Antibody Fv variants against a Bacillota helix-turn-helix regulator

The target is a helix-turn-helix transcriptional regulator from Bacillota.

Target sequence: MTNKNNYGIIVLTKKEGLKTRMENRIKELRKPLGLSQHRLGKRSGVTRITINRIETENTVPTLKVANDIANTLGVCIYQVFDLDGTGRYKCLNCNCDNN

Starting Fv: VH: QVQLVQSGAEVKKPGASVKVSCKASGYIDDDYTIHWVRQAPGQGLEWMGWIIPNVDLTKYAQNFQDRVTMTRDTSISTAYMELSRLRSDDTAVYYCARPKFSEEDPSEPYWGQGTTVTVSS VL: DIVMSQSPSSLSASVGDRVTITCKSSQSLSSGGFFDDLVAWYQQKPGKSPKLLIYWASKRYSGVPDRFSGSGSGTDFTLTISSLQPEDFATYYCQQFPFSVTFGQGTKLEIK

Here is the predicted structure of the unmutated complex.
Amino acid sequence: MTNKNNYGIIVLTKKEGLKTRMENRIKELRKPLGLSQHRLGKRSGVTRITINRIETENTVPTLKVANDIANTLGVCIYQVFDLDGTGRYKCLNCNCDNN
Amino acid sequence: QVQLVQSGAEVKKPGASVKVSCKASGYIDDDYTIHWVRQAPGQGLEWMGWIIPNVDLTKYAQNFQDRVTMTRDTSISTAYMELSRLRSDDTAVYYCARPKFSEEDPSEPYWGQGTTVTVSS
Amino acid sequence: DIVMSQSPSSLSASVGDRVTITCKSSQSLSSGGFFDDLVAWYQQKPGKSPKLLIYWASKRYSGVPDRFSGSGSGTDFTLTISSLQPEDFATYYCQQFPFSVTFGQGTKLEIK
């Protein structure tokens, strides 16, 4: 009794290893600058609820929204989002956060 | 209730540097920006820059960019402003301030008492 | 940096007068109509640190008398003292915030 399909159904899925989160410093930047999630959302073209989901790492923003958030905060996007996963908040290939 | 207490007056010669300290009660509340503002005798307020102590991020006014450094020591709730290559026209009162901008977290806005820096030959 | 142009540079008025001080930014403080209220107003008396009166263009800080009010948006902002009191002798500054911060030149208010 052989089950050819049973040998072929062992599939290693990598869904468990996929991250849907990107660390950020939105709260640590907007609050000292006096910006509410609501004001930040209006400038970035998204709702306050969406800003909250991004800030709490429940949603990864599009490139446009992330750039609009950084521009609204007046800082380089690398200062806002951990784009390379190192936690440095620096662009190693440019000096935008040092200018 | 919250206070910003600055270091004492300084007399400097041209070419020297000065470092002014600003100690905050409740400074461990990391959600605030510390601004540095100076006022030459009989003149208006001149913004020099700000620091966000929690993330050690600074922004300097363009005309101070090459001479000013703002730092902090969060363990003692203190911010610092250092101005190098002093000139006689840097004679001023230097203030630290925590302006109130947030509608969601109405922090008390505080100005330090000012630090007089005199630059003379 | 945004330039904040304040007028008048000085003003003499009597107790009880309504006084208006204006501040104009070199460009809109908002992009697409957002953040159009990024202005604060300060009072400074001789030998003292500035005191906050108004933030977000129109929000009166706690403990500031009701005679002080702020208004405006975009490029044009005003501080109004509805009934001038003797203790209101001071210099007044507008300030844009929070990004690249600039102050107006100041308005010295002298009471006749």

All structures and binding outcomes here are computed rather than measured, so they may be mistaken.

1. Per the model, L:p.Phe34Leu sends binding sharply downward from the starting design, our first incumbent. (H: and L: mark the antibody's heavy and light chains, each numbered sequentially; unprefixed residues are the target's.) In CDR-L1, L:Phe34 rests against Lys42 on a target helix. The leucine variant cannot be placed reliably, so it is only an inference that the lysine's long side chain needs a flat ring to lie on. The phenylalanine stays.

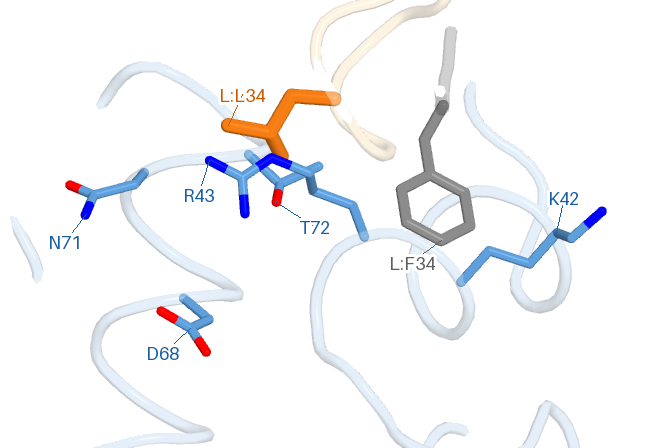
L:p.Phe34Leu overlaid on the earlier pose, with the old side chain gray, the new one orange, and target Lys42, Arg43, Asp68, Asn71 and Thr72 blue. Here and below, any dashes link polar atoms that lie close in one sampled model; the text follows the consensus of the predictions, so the two can differ.

2. Next is H:p.Asp30Ile. Predicted call: binding is about the same, and the incumbent stays. Neither aspartate nor isoleucine holds a lasting target contact at this CDR-H1 position, which probably explains why trading a charge for a hydrocarbon matters so little.

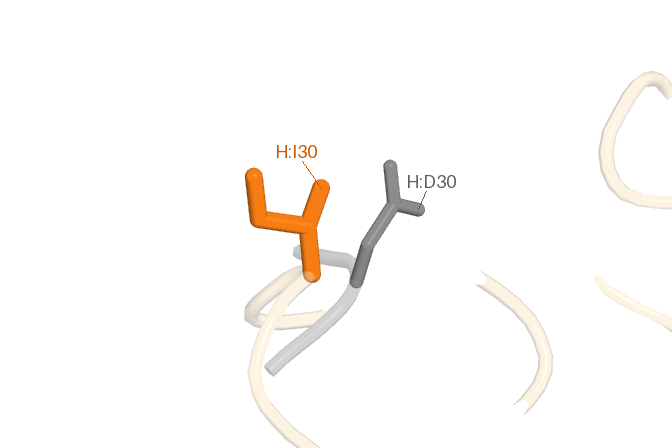
H:p.Asp30Ile, with no target residue near enough to draw.

3. For H:p.Tyr32Glu with H:p.Glu104Asp, binding probably deteriorates severely. In the incumbent, H:Tyr32 in CDR-H1 grazes Pro32, and H:Glu104 in CDR-H3 sits against the loop residue Ser36. The variant yields no trustworthy bound structure. Losing the ring or shortening the acid's reach could each be responsible, and both substitutions are dropped.

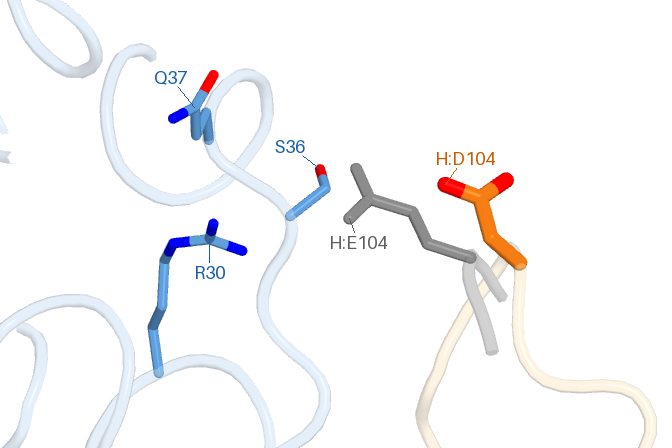
H:p.Glu104Asp with target Arg30, Ser36 and Gln37.

4. After H:p.Leu57Val and L:p.Phe35Gly, modelled binding moves upward, making this variant the incumbent. In CDR-H2, H:Leu57 lies against Val75 and Gln79, whereas the shorter valine meets Leu29. Nearby, H:Ile52 also reaches Leu29, and H:Val55 gains contact with Glu28 and a hydrogen bond from its backbone to Arg25. In CDR-L1, glycine replaces ring packing on Arg39 with a backbone hydrogen bond, although L:Asp37 loses its salt bridge to that arginine. Smaller side chains may let both loops settle closer, but neither substitution can be credited alone.

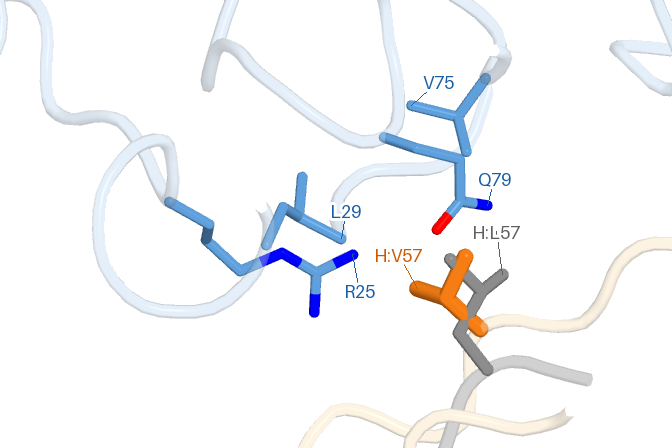
H:p.Leu57Val among target Arg25, Leu29, Val75 and Gln79.

5. Now take H:p.Trp50Tyr with H:p.Val55Ile, both in CDR-H2. Predicted call: reduced binding, so neither is kept. Tyrosine still covers Leu33, as tryptophan does. Isoleucine keeps Glu28 and adds Leu29, but gives up valine's packing and backbone hydrogen bond with Arg25. The light chain loosens too: L:Gly35 loses its bond to Arg39, L:Pro98 leaves Leu33, and L:Phe99 leaves Leu73. Such scattered losses suggest that the whole Fv sits differently.

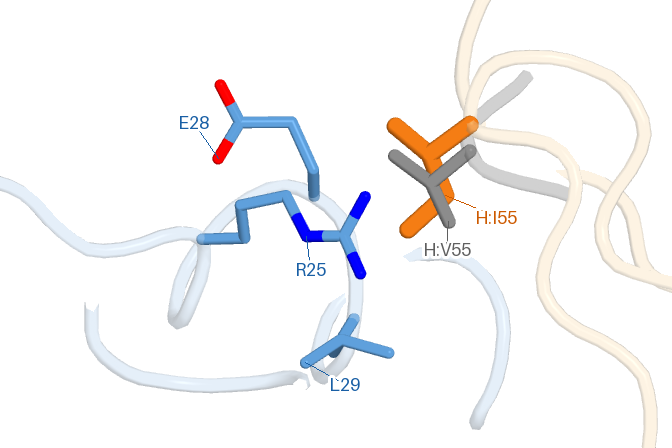
H:p.Val55Ile beside target Arg25, Glu28 and Leu29.

6. With H:p.Trp50Leu and L:p.Leu29Gln, binding probably persists unchanged, and the incumbent stands. H:Leu50 only brushes Leu33, H:Ile52 comes off that residue, and the hydrogen bonds from H:Thr33 to Pro32 and L:Gly35 to Arg39 disappear. In return, the faint contact of L:Leu29 with Arg43 becomes a backbone hydrogen bond, H:Glu104 meets Gly34 and Leu35, and L:Leu38 meets Gly34. The gains and losses plausibly cancel.

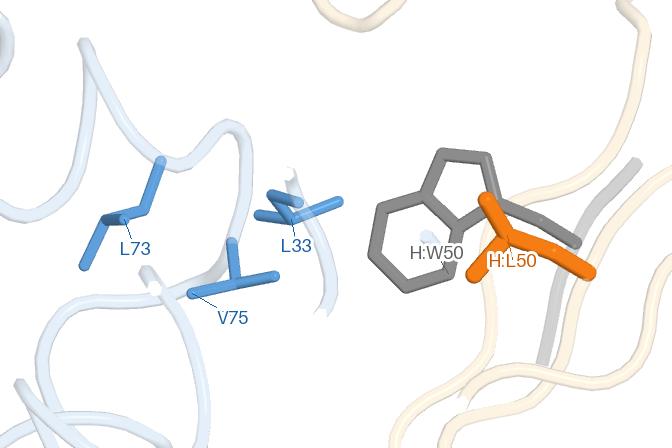
H:p.Trp50Leu with target Leu33, Leu73 and Val75.

7. Per the model, H:p.Glu103Asp with L:p.Phe99Pro moves binding upward, and both carry forward. The CDR-H3 acid has no stable target contact in either the incumbent or the variant. In CDR-L3, phenylalanine spans Thr72, Leu73 and Gly74, while proline touches just Gly74. H:Lys59 gains packing on Gly74, and the L:Pro98 backbone bonds to Arg43, as backbone bonds from L:Gly35 to Arg39 and L:Asp36 to Arg43 are lost. Consecutive prolines might stiffen the loop in a useful shape, but the contacts do not clearly explain the gain, and either substitution could contribute.

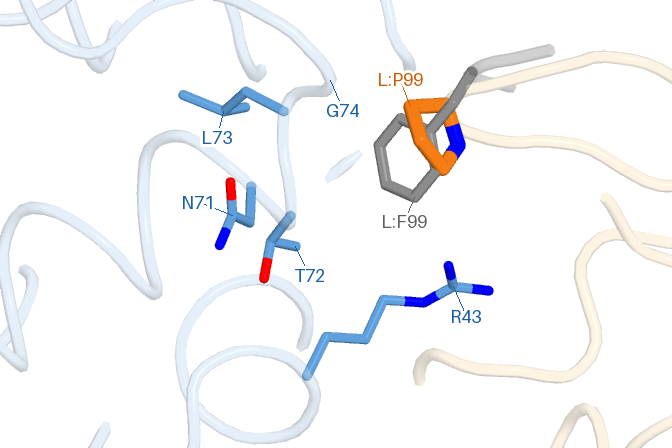
L:p.Phe99Pro with target Arg43 and Asn71 through Gly74.

8. Consider H:p.Lys59Asn with H:p.Asp105Asn. Predicted call: no real effect on binding, so the incumbent remains. In CDR-H2, asparagine preserves lysine's hydrogen bond to the Gly74 backbone but loses its packing on Gly74 and target Asn99. In CDR-H3, the glancing contacts of H:Asp105 with Lys31 and Pro32 vanish, while elsewhere L:Leu38 picks up Arg43. A hydrogen bond donor may be all that Gly74 needs here.

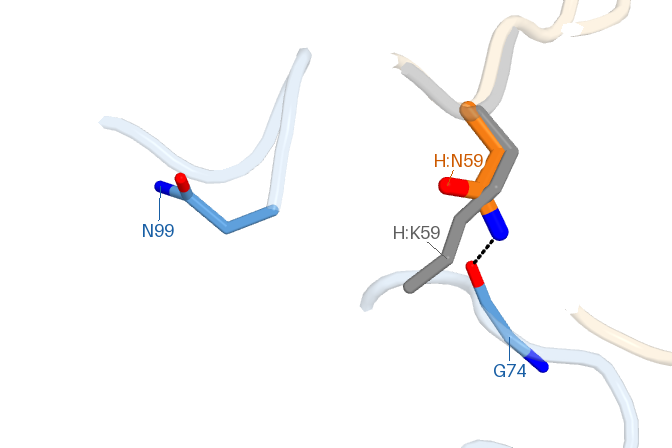
H:p.Lys59Asn near target Gly74 and Asn99.

9. For the H:p.Pro99Val variant, binding probably improves, and it becomes the incumbent. This CDR-H3 proline has no persistent target contact, and valine merely skims Pro32. The larger change is at H:Phe101, which now lies across Pro32, Leu33 and Gly34, where a target helix ends. Proline restricts the backbone, so replacing it likely frees the loop to bring that ring into place.

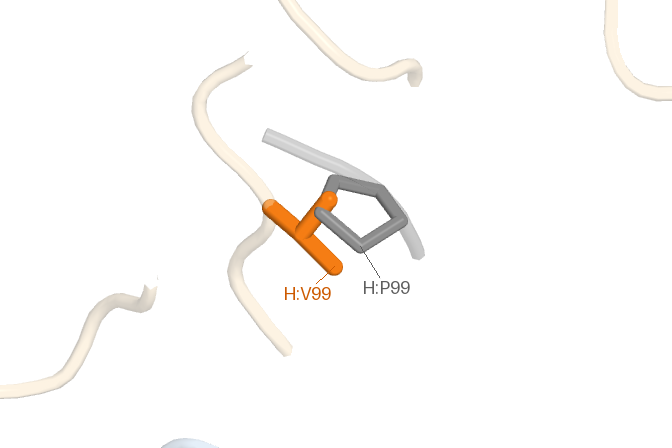
H:p.Pro99Val, with no target residue within drawing range.

10. After H:p.Asp31Ser and H:p.Tyr32Phe, computed binding moves neither up nor down, and neither is kept. Serine gives up aspartate's packing and salt bridge with Lys31, leaving faint contact with Lys31 and Pro32. Phenylalanine grazes Pro32 just as tyrosine does. Apparently neither the charge nor the tyrosine hydroxyl adds much in this stretch of CDR-H1.

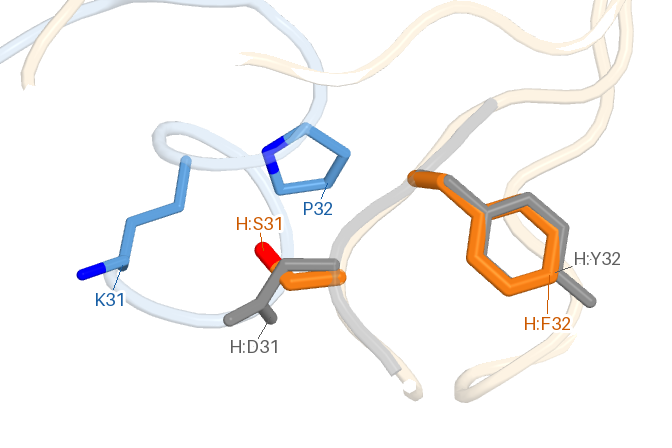
H:p.Asp31Ser and H:p.Tyr32Phe beside target Lys31 and Pro32.

11. Next come H:p.Asp31Asn and H:p.Phe101Tyr. Predicted call: binding holds level, leaving the incumbent in place. Asparagine also forfeits the Lys31 salt bridge. Tyrosine covers Pro32, Leu33 and Gly34 as phenylalanine does, and H:Ile52 picks up Leu33. The shared aromatic ring seems to do the work, with room to spare for a hydroxyl.

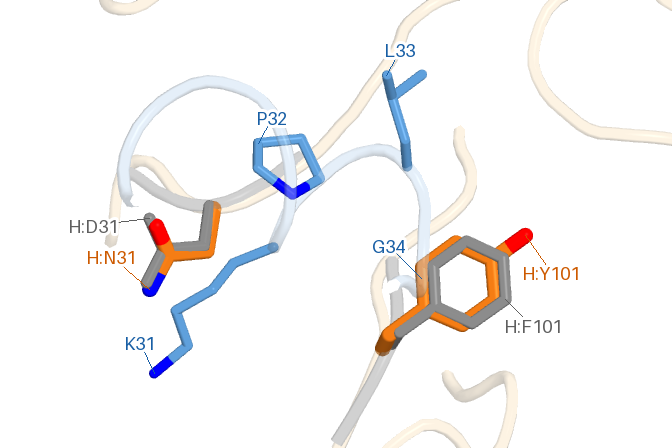
H:p.Phe101Tyr and H:p.Asp31Asn with target Lys31 through Gly34.

12. For H:p.Thr33Trp with L:p.Pro99Asn, binding probably deteriorates a great deal, and the pair is discarded. In CDR-H1, threonine hardly reaches Pro32, whereas tryptophan lands on Leu33. Meanwhile, H:Trp50 loses Leu33, H:Val57 loses Val75, and H:Lys59 stops packing on Gly74. L:Asn99 keeps proline's contact with Gly74 but trades Leu73 for a hydrogen bond to the Asn71 backbone. The new indole may crowd CDR-H2 off the target, although losing the proline could also hurt.

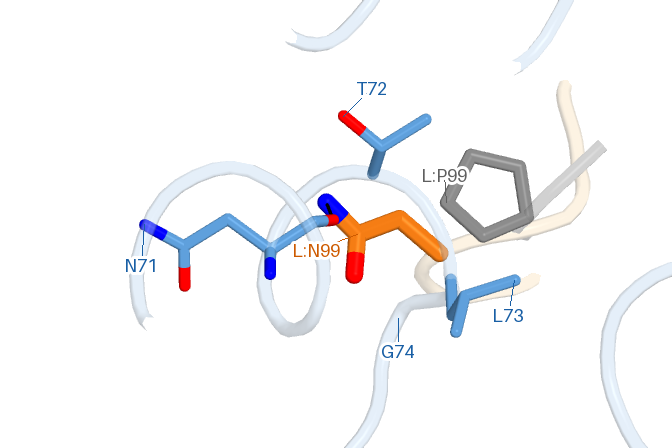
L:p.Pro99Asn with target Asn71, Thr72, Leu73 and Gly74.

13. Per the model, H:p.Asp31Ser alone leaves binding about where it is, so aspartate stays. Packing and charge pairing with Lys31 again give way to light contact with Lys31 and Pro32. With no second substitution to compensate, this is the clearest sign that the salt bridge is dispensable, perhaps because water solvates the separated charges about as well.

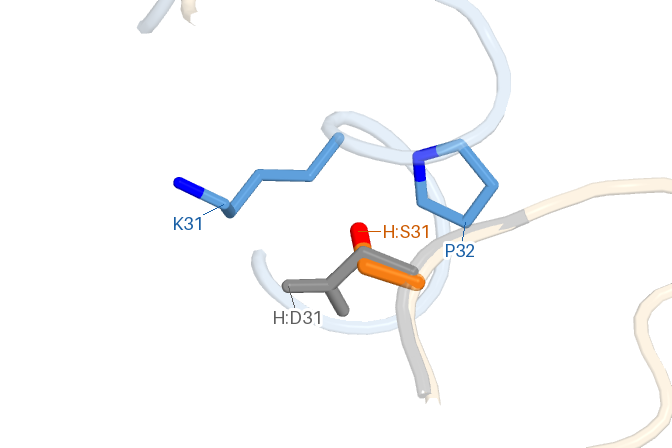
H:p.Asp31Ser near target Lys31 and Pro32.

14. Take H:p.Glu104Thr with L:p.Leu29Met. Predicted call: essentially unchanged binding, and no change of incumbent. By now, H:Glu104 hydrogen bonds to the side chain and backbone of Ser36, forms a salt bridge with Arg39, and packs against both. Threonine retains only the packing on Ser36, and methionine in CDR-L1 loses leucine's slight touch on Arg43. The contacts do not explain why this costs so little.

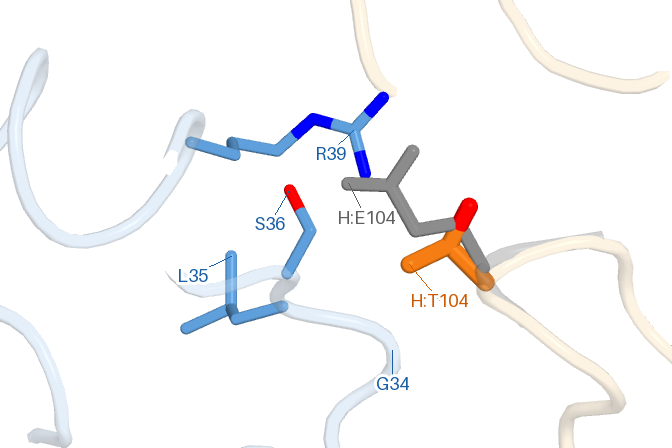
H:p.Glu104Thr with target Gly34, Leu35, Ser36 and Arg39.

15. With L:p.Asp36Tyr and L:p.Pro98Ile, binding probably deteriorates, so both are set aside. In CDR-L1, tyrosine leans on Arg39 but cannot reproduce aspartate's salt bridge. In CDR-L3, isoleucine contacts Arg43 instead of proline's partners, Leu33 and Leu35. H:Ile52 gains Leu33, apparently without making up the difference. The cost could lie in the lost charge pair, the lost hydrophobic fit, or both.

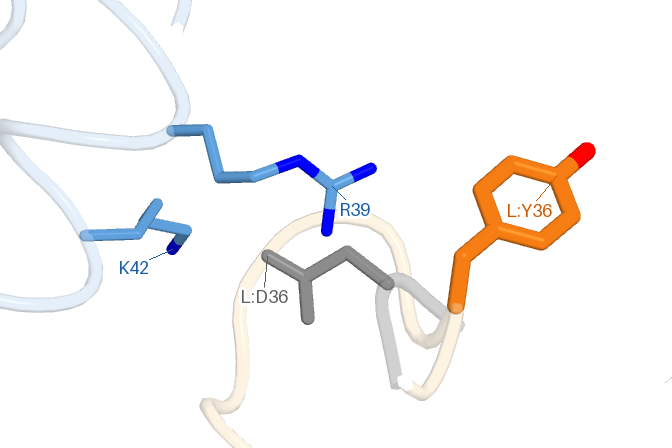
L:p.Asp36Tyr beside target Arg39 and Lys42.

16. After L:p.Trp56Glu, modelled binding neither rises nor falls appreciably, and tryptophan is retained. This CDR-L2 position switches from packing against Arg39 to a salt bridge with it, and L:Asp36 gains a salt bridge to Arg43. Arginine pairs well with both aromatic rings and carboxylates, and here the two arrangements look roughly equivalent.

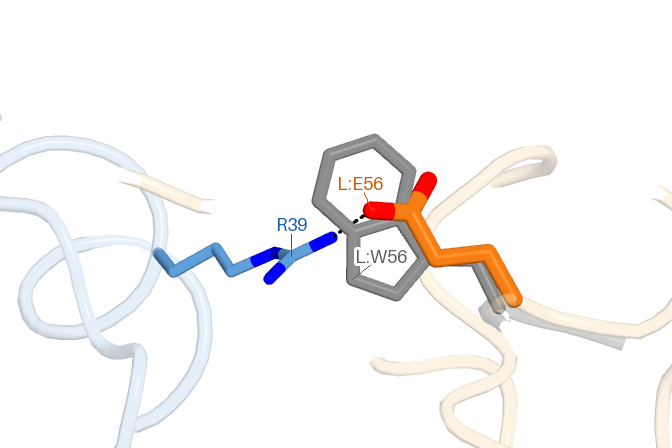
L:p.Trp56Glu with target Arg39.

17. Consider H:p.Ile52Val with L:p.Ser31Asp. Predicted call: little difference in binding, so the incumbent holds. The shorter valine in CDR-H2 keeps Pro32 but no longer reaches Leu29. In CDR-L1, serine only brushes Lys42 and Arg43, whereas aspartate forms salt bridges with Arg39 and Arg43 and rests against the latter. H:Glu104 stops packing on Arg39. The new charge pairs may simply offset the lost packing.

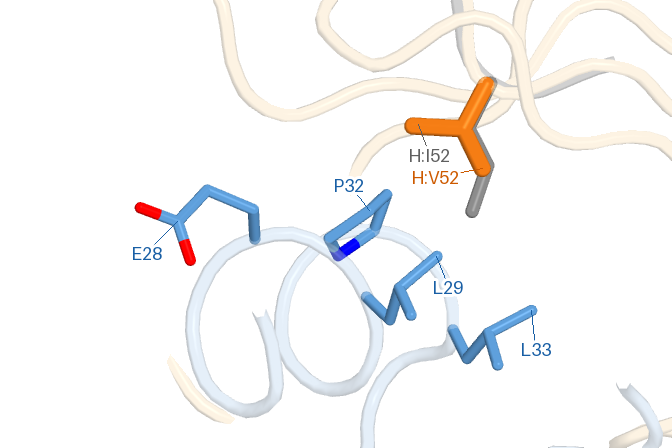
H:p.Ile52Val among target Glu28, Leu29, Pro32 and Leu33.

The best design overall is variant 9, predicted to bind far better than the starting Fv. It carries H:p.Leu57Val, H:p.Pro99Val, H:p.Glu103Asp, L:p.Phe35Gly and L:p.Phe99Pro, and its interface is modelled with confidence.

Final Fv: VH: QVQLVQSGAEVKKPGASVKVSCKASGYIDDDYTIHWVRQAPGQGLEWMGWIIPNVDVTKYAQNFQDRVTMTRDTSISTAYMELSRLRSDDTAVYYCARVKFSDEDPSEPYWGQGTTVTVSS VL: DIVMSQSPSSLSASVGDRVTITCKSSQSLSSGGFGDDLVAWYQQKPGKSPKLLIYWASKRYSGVPDRFSGSGSGTDFTLTISSLQPEDFATYYCQQFPPSVTFGQGTKLEIK

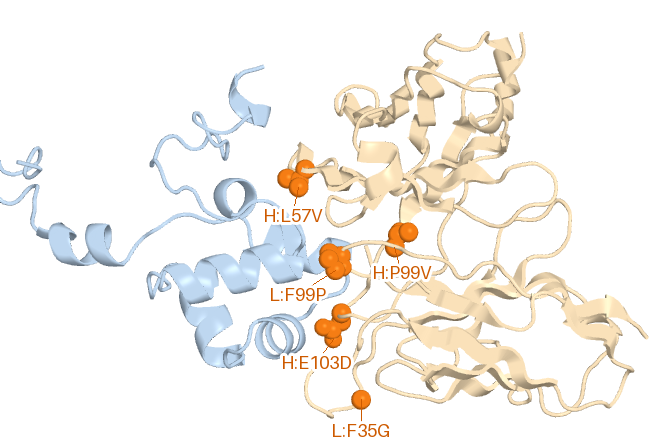
The whole final complex, with the target pale blue, the Fv pale orange, and side chains that differ from the start as orange spheres.

So what does this target want? The predictions favor hydrophobic cover from Leu29 to Leu35. H:Trp50, L:Phe97 and L:Pro98 gather around Leu33, and H:Ile52 spans Leu29 and Pro32. An aromatic ring at H:101, either phenylalanine or tyrosine, covers the helix end, apparently helped by valine in place of proline at H:99. Along Leu73 to Gln79, the favored design uses compact H:Val57 and L:Pro99, each introduced alongside another substitution, plus a hydrogen bond donor at H:59. H:Val55 holds Arg25 and Glu28.

On the basic helix bearing Arg39, Lys42 and Arg43, the predictions favor a mix of acids and packing groups: L:Asp36, L:Leu38, and either tryptophan or glutamate at L:56. H:Glu104 links Ser36 and Arg39, though a variant with threonine there fares similarly. The salt bridge from H:Asp31 to Lys31 looks optional, and extra salt bridges bring no clear net gain.

The predictions argue against leucine in place of L:Phe34, at least in the starting design. The other warnings apply to pairs, most strongly H:Glu32 with H:Asp104 and H:Trp33 with L:Asn99, followed by H:Tyr50 with H:Ile55 and L:Tyr36 with L:Ile98.